# Reading a nanobody interface, side chain by side chain

How can a binder cover a surface where greasy side chains lie beside polar and charged ones? Burying the first kind is favorable, but burying the second costs energy unless new hydrogen bonds replace those made with water. This problem arises on a largely helical site of a gene transfer agent family protein from Cypionkella sp., and the binder is a nanobody. All structures and binding effects here are computed predictions, not experimental findings.

Target sequence: MPDKISHRGFFGTTDYTFCLTDEMLTELEHITGQGIGAIYATFIAGQFAADSLREIIRLGMIGGGASPEYSLRKVQAYATNRPLGELMALALNILDARWSGVADDAQLAEAAATGDLAAALQVPA

Starting nanobody, the first lead: DVQLVESGGGLVQPGGSLRLSCAASESDISKDIMAWYRQGPGEQRELVAVIMRYGMIYYADSVKGRFTISRDNAKNMVYLLMSNLRPEDTAVYYCNRLWGDPWGQGTQVTVSS

Computed backbone of the complex, before any changes:
Amino acid sequence: MPDKISHRGFFGTTDYTFCLTDEMLTELEHITGQGIGAIYATFIAGQFAADSLREIIRLGMIGGGASPEYSLRKVQAYATNRPLGELMALALNILDARWSGVADDAQLAEAAATGDLAAALQVPA
Amino acid sequence: DVQLVESGGGLVQPGGSLRLSCAASESDISKDIMAWYRQGPGEQRELVAVIMRYGMIYYADSVKGRFTISRDNAKNMVYLLMSNLRPEDTAVYYCNRLWGDPWGQGTQVTVSS
Repeated sequence: MPDKISHRGFFGTTDYTFCLTDEMLTELEHITGQGIGAIYATFIAGQFAADSLREIIRLGMIGGGASPEYSLRKVQAYATNRPLGELMALALNILDARWSGVADDAQLAEAAATGDLAAALQVPA
Repeated sequence: DVQLVESGGGLVQPGGSLRLSCAASESDISKDIMAWYRQGPGEQRELVAVIMRYGMIYYADSVKGRFTISRDNAKNMVYLLMSNLRPEDTAVYYCNRLWGDPWGQGTQVTVSS
């Protein structure tokens, strides 16, 4: 049920669906060397590594349905040498959606109301 | 302008309880990661509790089991229920978005016999 663990958020120039699927979560834990609880605590404390922030966003995009190549290009374009503030909030929302679950169909309705179901599903152009 | 207003502080005896409120009247905080902080006399402001957009909650070790953060998105409110209060909980308590600026005036909590 990806929509129950997915975050819909703005990144770069448009909204994407981000989902730390089991596969993506495993990869994130391998990359960082930390379990998800420790990753969460370091982000709340403001002690995150910039690479961890980018990897959460990148792996979230892949889990949300984007190709690995597309996701890497977007992170390179919009999460490299860019202000980190909005990216921090995005990364935390991705982690929280996986941790807490999202039982709110409003995210999907909001994406549909803004006019692009294909963008909501993150099909590469 | 002040967008977040803390209230509910006061003088309370050790072991007592208080419920702090955080009201946002000019911006929607329902999608934000919200936090309570506190600053004791001569101390740095410290993180007390966090409630995330989808419901994950974090507490500082010093308040675990005694404090409960919650939110009411329909009322655009965040709360901190403080139980079993101790003198070391004496501080000005602030509500904010996680890592947000600017800060409100806070609400004073004083725990003394």

Numbering is sequential along each chain rather than by an antibody scheme. All changes are in the binder, and each mutant is compared with the current lead.

## CDR2 and neighboring CDR1

What do K31→R, R53→K and Y54→H do to predicted affinity? Binder K31 grazes target E110, and R53's backbone hydrogen-bonds to target D96. Y54 hydrogen-bonds to target H7 and, through its backbone, D96, while lying against N93, A97 and V102.

Result: They lower it sharply, leaving no reliable binding pose. The first two changes keep their charge, so the shorter histidine is the natural suspect, though it is not isolated.

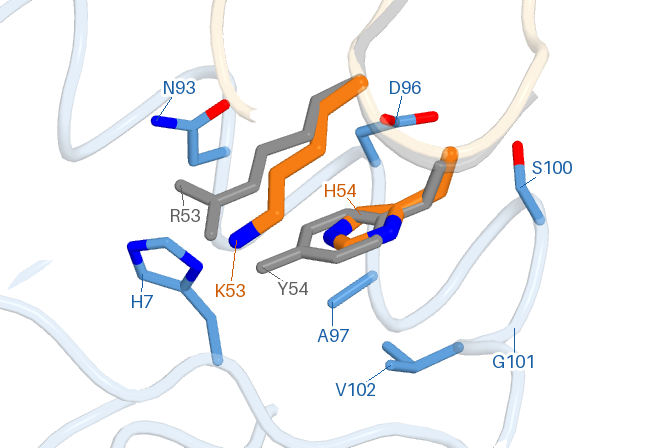
Y54→H and R53→K near target H7, N93 and D96, with old side chains gray, new ones orange and target residues blue. In every panel, a dashed line is a polar contact in that particular model; some don't hold up in repeat predictions, and the text doesn't count them.

Would I33→T, M52→L and I57→L be a step backward? Binder I33 touches target L92, M52 rests against target Y40, I44 and D96, and I57 has no steady contact.

Result: No, a predicted step forward, and this mutant becomes the current lead. T33 only brushes target N93, L52 keeps D96, and L57 stays out of contact. These sparser contacts do not explain the gain.

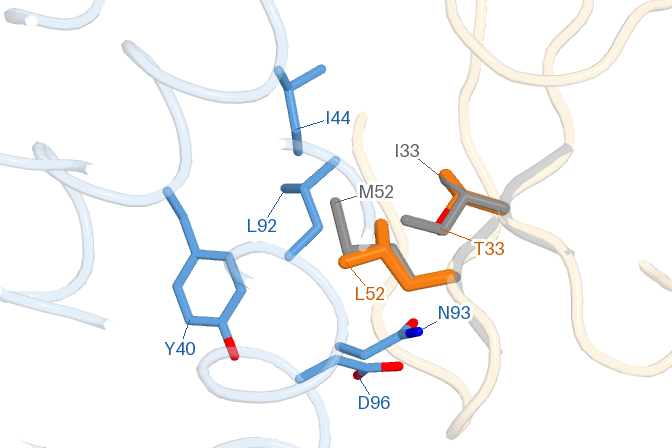
M52→L and I33→T near target Y40, I44, L92 and D96, with the old binder overlaid on the new pose.

What do R53→Y and Y54→L do to the modelled strength of the complex? Both old residues hydrogen-bond through their backbones to target D96. Y54 also bonds to target S100 in this lead, while its side chain reaches H7.

Result: They weaken it greatly, and no dependable pose emerges. Leucine lacks tyrosine's flat ring and hydroxyl, and a ring one position earlier seems no substitute.

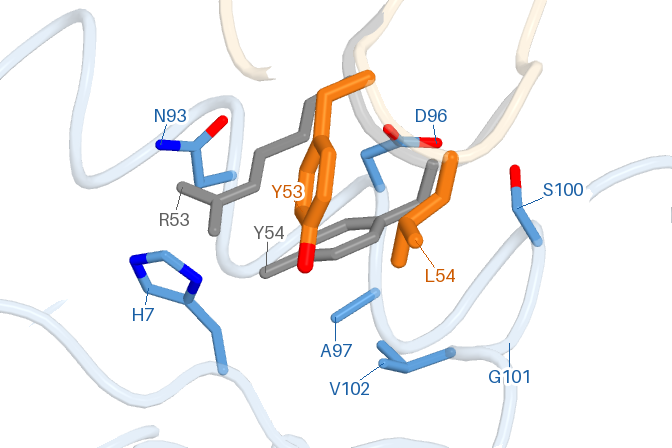
Y54→L and R53→Y near target H7, D96 and V102, overlaid on the earlier design's pose.

Is the mutant with T33→S, Y54→D and Y58→N a tighter or a looser binder? Binder T33 skims target N93, Y54 spans target H7 to V102, and Y58 covers target A41 and I44.

Result: Far looser in the prediction, with no trustworthy placement. Two aromatic surfaces disappear, and the new aspartate may repel target D96.

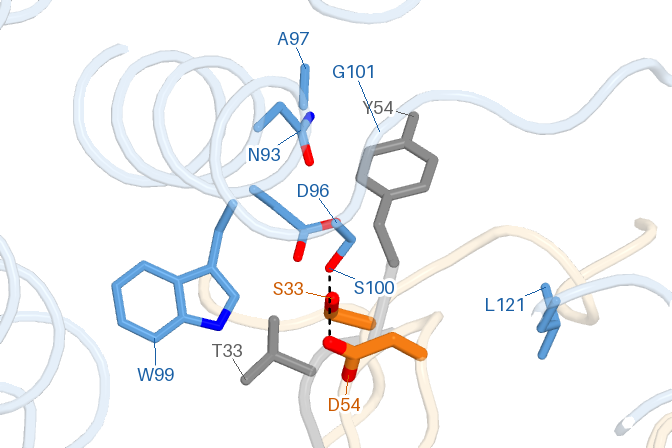
Y54→D and T33→S with target N93, D96, A97 and S100.

## The flanks and turn of CDR2

What do L52→I and Y58→R do to predicted affinity? Binder L52 touches target D96, and Y58 lies over target A41 and I44.

Result: They lower it. I52 adds target I44 and L92, while R58 keeps I44 but loses A41. Binder R53, G55 and M56 gain contacts, and Y54 loses its backbone bond to target S100. Placing a charge beside a nonpolar patch may outweigh the additions.

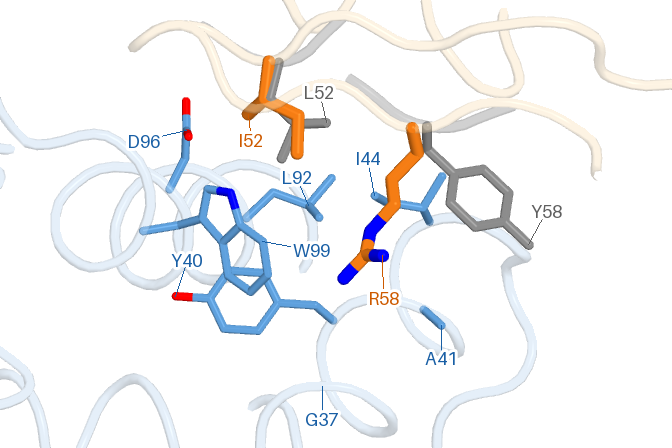
L52→I and Y58→R near target A41, I44, L92 and D96.

Would T33→R and Y54→F be a step backward? Binder T33 lightly meets target N93, and Y54's side chain hydrogen-bonds to target H7.

Result: Yes, predicted binding worsens greatly, and the pose becomes uncertain. Phenylalanine keeps the ring but lacks the hydroxyl for that bond. A bulky arginine at 33 could also be responsible.

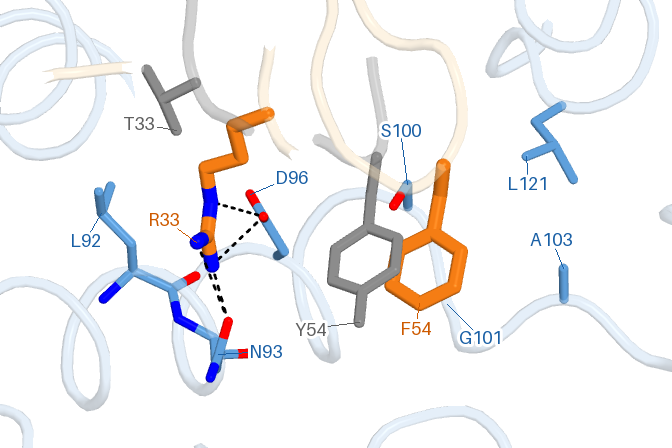
Y54→F and T33→R with target L92, N93, D96 and S100.

What do L52→E and G55→E do to the modelled strength of the complex? Binder L52 leans on target D96, and G55 sits just within reach of target D96 and S100.

Result: They weaken it severely, with no credible pose. Both bring negative charge toward target D96, and replacing glycine may also strain the turn.

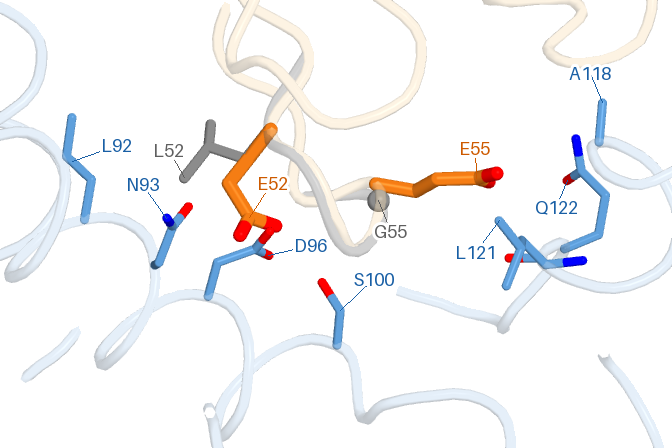
L52→E and G55→E near target D96 and S100, overlaid on the earlier design's pose.

Does the combination V50→I, L52→Q and Y54→F make a tighter or a looser binder? Binder V50 contacts target I44, L52 contacts target D96, and Y54 bonds to target H7.

Result: A much looser one is predicted, without a settled pose. The missing hydroxyl is again a plausible cause, but the other changes cannot be cleared.

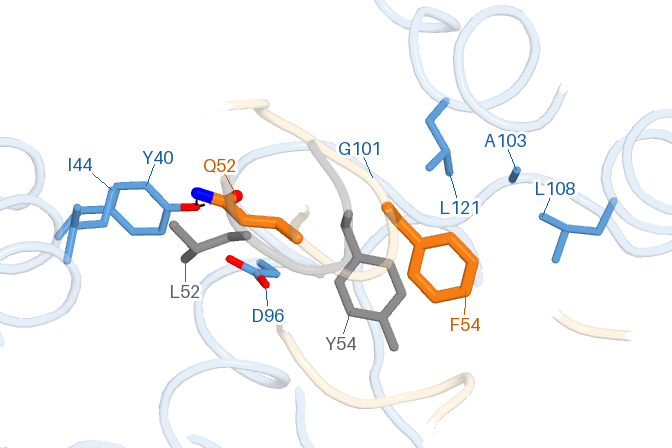
Y54→F and L52→Q with target Y40, I44 and D96.

## CDR2, CDR3 and the nonpolar surface

What do R53→G, G55→V and L98→I do to predicted affinity? Binder R53's backbone bonds to target D96, and G55 grazes target D96 and S100. In CDR3, L98 brushes target I44 and L92.

Result: They cut it drastically, and the binder has no reliable placement. Glycine at 53 may loosen the turn, while branched valine at 55 may resist the backbone shape that glycine allows.

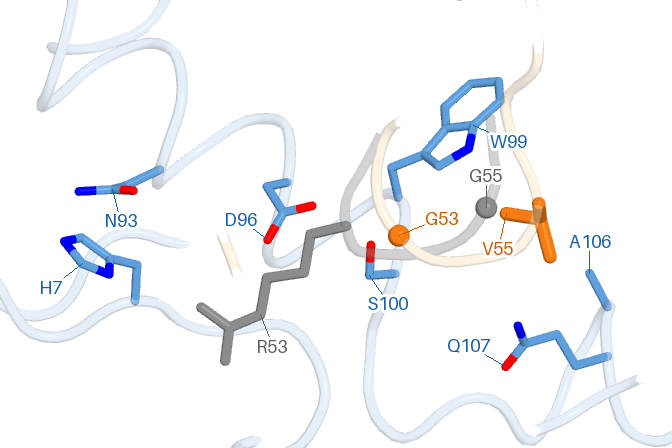
G55→V and R53→G with target H7, D96 and S100.

Would T33→I, M56→F and W99→G be a step backward? Binder T33 skims target N93. M56 touches target Y40 and W99, with backbone bonds to D96 and S100. The binder's own W99 covers target F43, A45, G46, F48 and M88.

Result: Yes, predicted binding worsens. I33 reaches target A89 and L92, and F56 adds I44 while keeping methionine's contacts, but G99 holds nothing steadily. Losing the tryptophan's broad nonpolar face probably outweighs these gains and those at binder R53, G55 and L98.

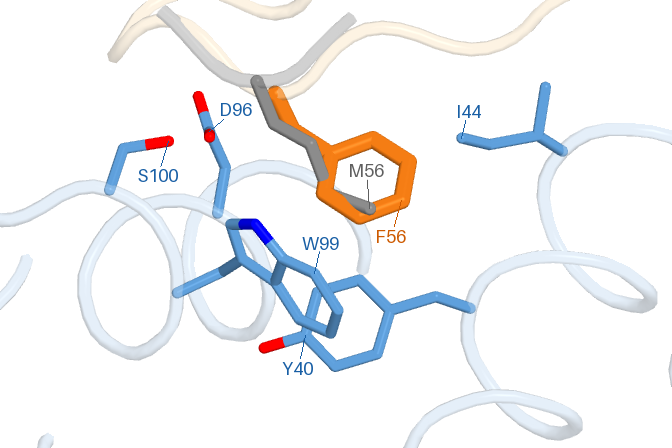
M56→F near target Y40, I44, D96, W99 and S100.

What do D28→T, T33→I and L52→F do to the modelled strength of the complex? Binder D28 has no lasting contact, T33 grazes target N93, and L52 touches target D96.

Result: Nothing notable, so the current lead stays. T28 remains uninvolved, I33 meets target L92, and F52 spans I44, L92 and D96. Binder M56 and W99 gain contacts, but V50 loses target I44 and Y54 its bond to S100. The added bulk seems to rearrange the fit without improving it.

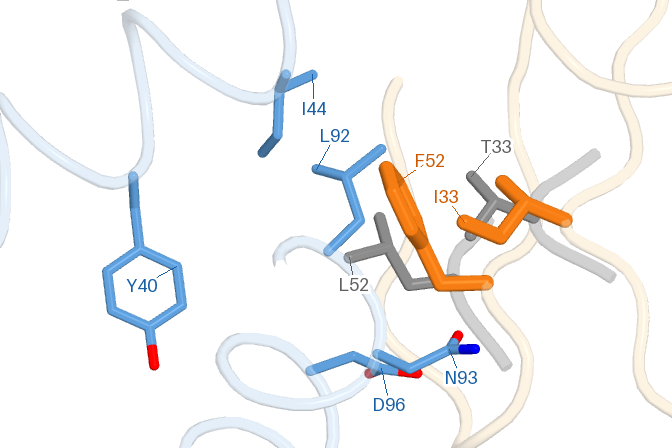
L52→F and T33→I near target I44, L92, N93 and D96.

Is the mutant with L52→I and Y54→F a tighter or a looser binder? Binder L52 rests on target D96, and Y54 links to target H7.

Result: Far looser by prediction, with no convincing pose. I52 allowed a defined pose alongside R58, so suspicion falls on Y54→F and its lost hydrogen bond.

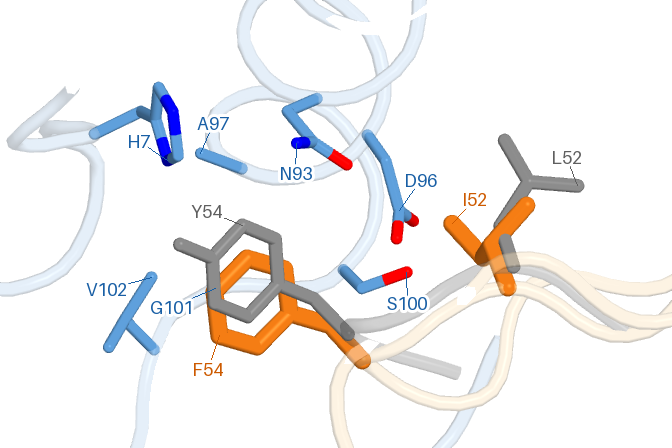
Y54→F and L52→I near target H7, D96 and V102, overlaid on the earlier design's pose.

## Around target Y40, I44 and D96

What do M56→G and D101→E do to predicted affinity? Binder M56 lies against target Y40 and W99, its backbone bonded to D96 and S100. Binder D101 makes no steady contact.

Result: They raise it, and this mutant becomes the current lead. G56 keeps the backbone bonds, and E101 stays out of contact. Binder G55 gains a backbone bond to target D96, R53 trades its own for contact with N93, and Y54 loses its bond to S100. The turn may settle more comfortably, but neither change is isolated.

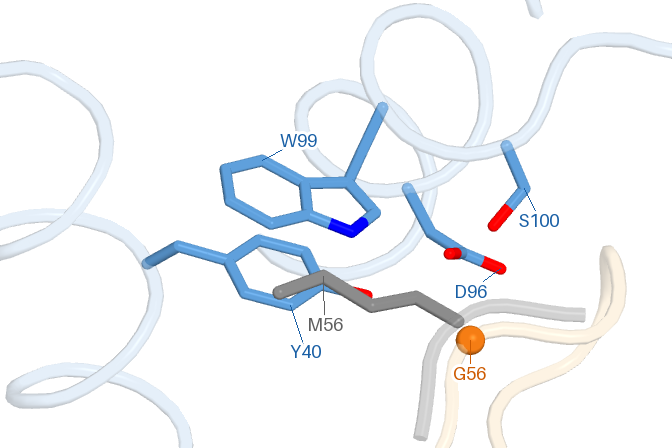
M56→G near target Y40, D96, W99 and S100.

Would L52→G and G56→M be a step backward? In this lead, binder L52 touches target Y40, I44 and D96, while G56 offers only backbone bonds to target D96 and S100.

Result: No, a predicted step forward, giving a new current lead. G52 only grazes target D96, while M56 keeps the backbone bonds and covers target Y40, I44, D96 and W99. The backbone bond to D96 shifts from binder G55 to R53. In CDR3, L98 meets target L92, and W99 hydrogen-bonds to the backbone of target I44. Positions 52 and 56 may compete for space, so that emptying one helps the other fit.

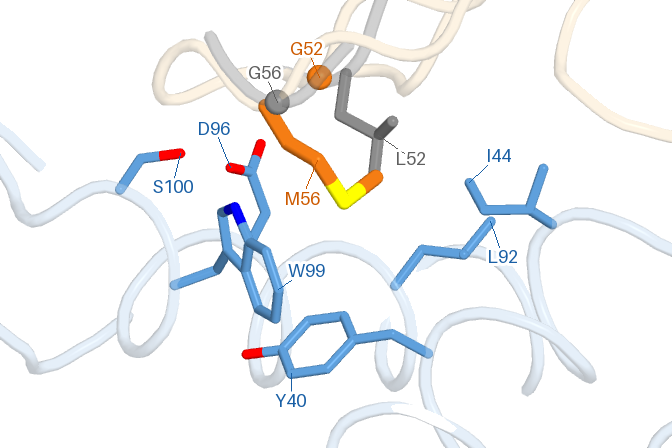
G56→M and L52→G near target Y40, I44, D96 and W99.

What do Y54→D and Y58→F do to the modelled strength of the complex? Binder Y54 still bonds to target H7 and lies against D96 and its neighbors, and Y58 touches target I44.

Result: They weaken it greatly, leaving the pose unresolved. Y58→F is chemically mild, so the likelier cause is exchanging Y54's ring for a negative charge beside target D96.

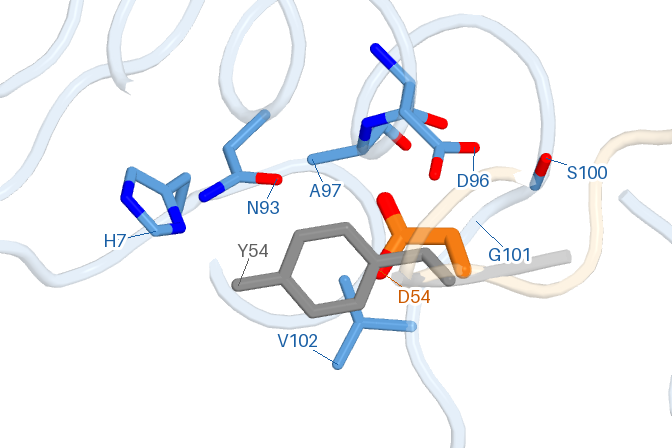
Y54→D near target H7, D96 and V102, overlaid on the earlier design's pose.

## Contacts with the target's helices

Do T33→P, G52→R and W99→Q make a tighter or a looser binder? Binder T33 now touches target L92, and G52 skims target D96. Binder W99 hydrogen-bonds to the backbone of target F43 and I44 and lies against I44, A45, G46 and M88.

Result: A far looser one is expected, with no dependable pose. Proline may distort CDR1, arginine may crowd binder M56, and glutamine cannot match tryptophan's surface. Any could contribute.

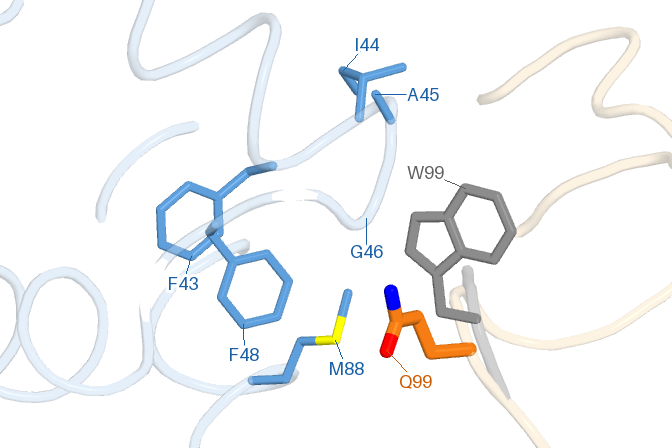
W99→Q near target F43, I44, G46 and M88, overlaid on the earlier design's pose.

What do K31→Q and R53→N do to predicted affinity? Binder K31 makes a backbone hydrogen bond with target N93. R53 touches N93 and makes a backbone bond with target D96.

Result: Nothing meaningful; it holds steady, and the current lead stays. Q31 and N53 keep both bonds, although N53 loses the contact with target N93. These positions seem to act mainly through their backbones.

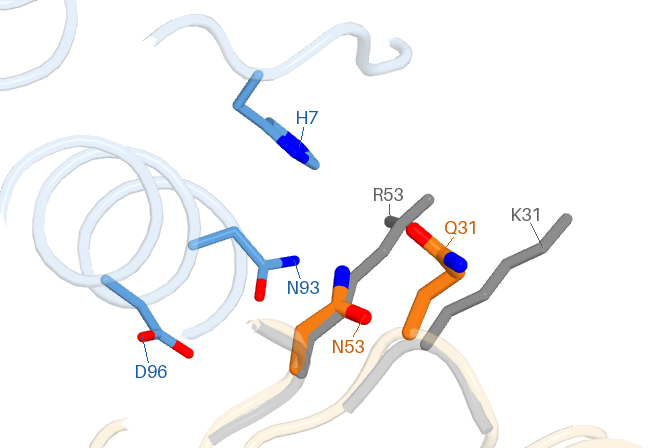
R53→N and K31→Q near target H7, N93 and D96.

## What this target wants

The best design is the lead produced by L52→G and G56→M. Relative to the start, it carries I33→T, M52→G, I57→L and D101→E. It is predicted to bind far better, and its interface is modelled with confidence.

Final sequence: DVQLVESGGGLVQPGGSLRLSCAASESDISKDTMAWYRQGPGEQRELVAVIGRYGMLYYADSVKGRFTISRDNAKNMVYLLMSNLRPEDTAVYYCNRLWGEPWGQGTQVTVSS

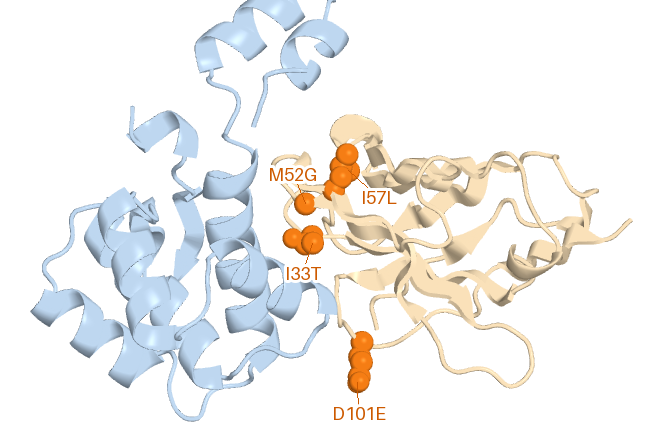
The whole final complex, with the target pale blue, the binder pale orange and side chains that differ from the start as orange spheres.

The predictions favor tyrosine at binder position 54, with its ring against the target's N93–V102 stretch and a hydrogen bond to H7. Every mutant replacing it fares far worse, even with phenylalanine, though each also carries other changes.

They also favor a CDR2 turn whose backbone at 53, 54 and 56 bonds to target D96, with 56 also reaching S100. Glycine is best kept at 55, while the side chains at 31 and 53 allow some polar variation.

For the nonpolar surface, the favored arrangement is methionine at 56 beside glycine at 52, Y58 on target I44, and T33 and L98 on target L92. Binder W99 adds a large ring against target I44 through G46 and M88, and hydrogen-bonds to the target backbone.

The predictions argue against acidic side chains near target D96, stripping the rings from 54, 58 or 99, and adding bulk merely to make more contact.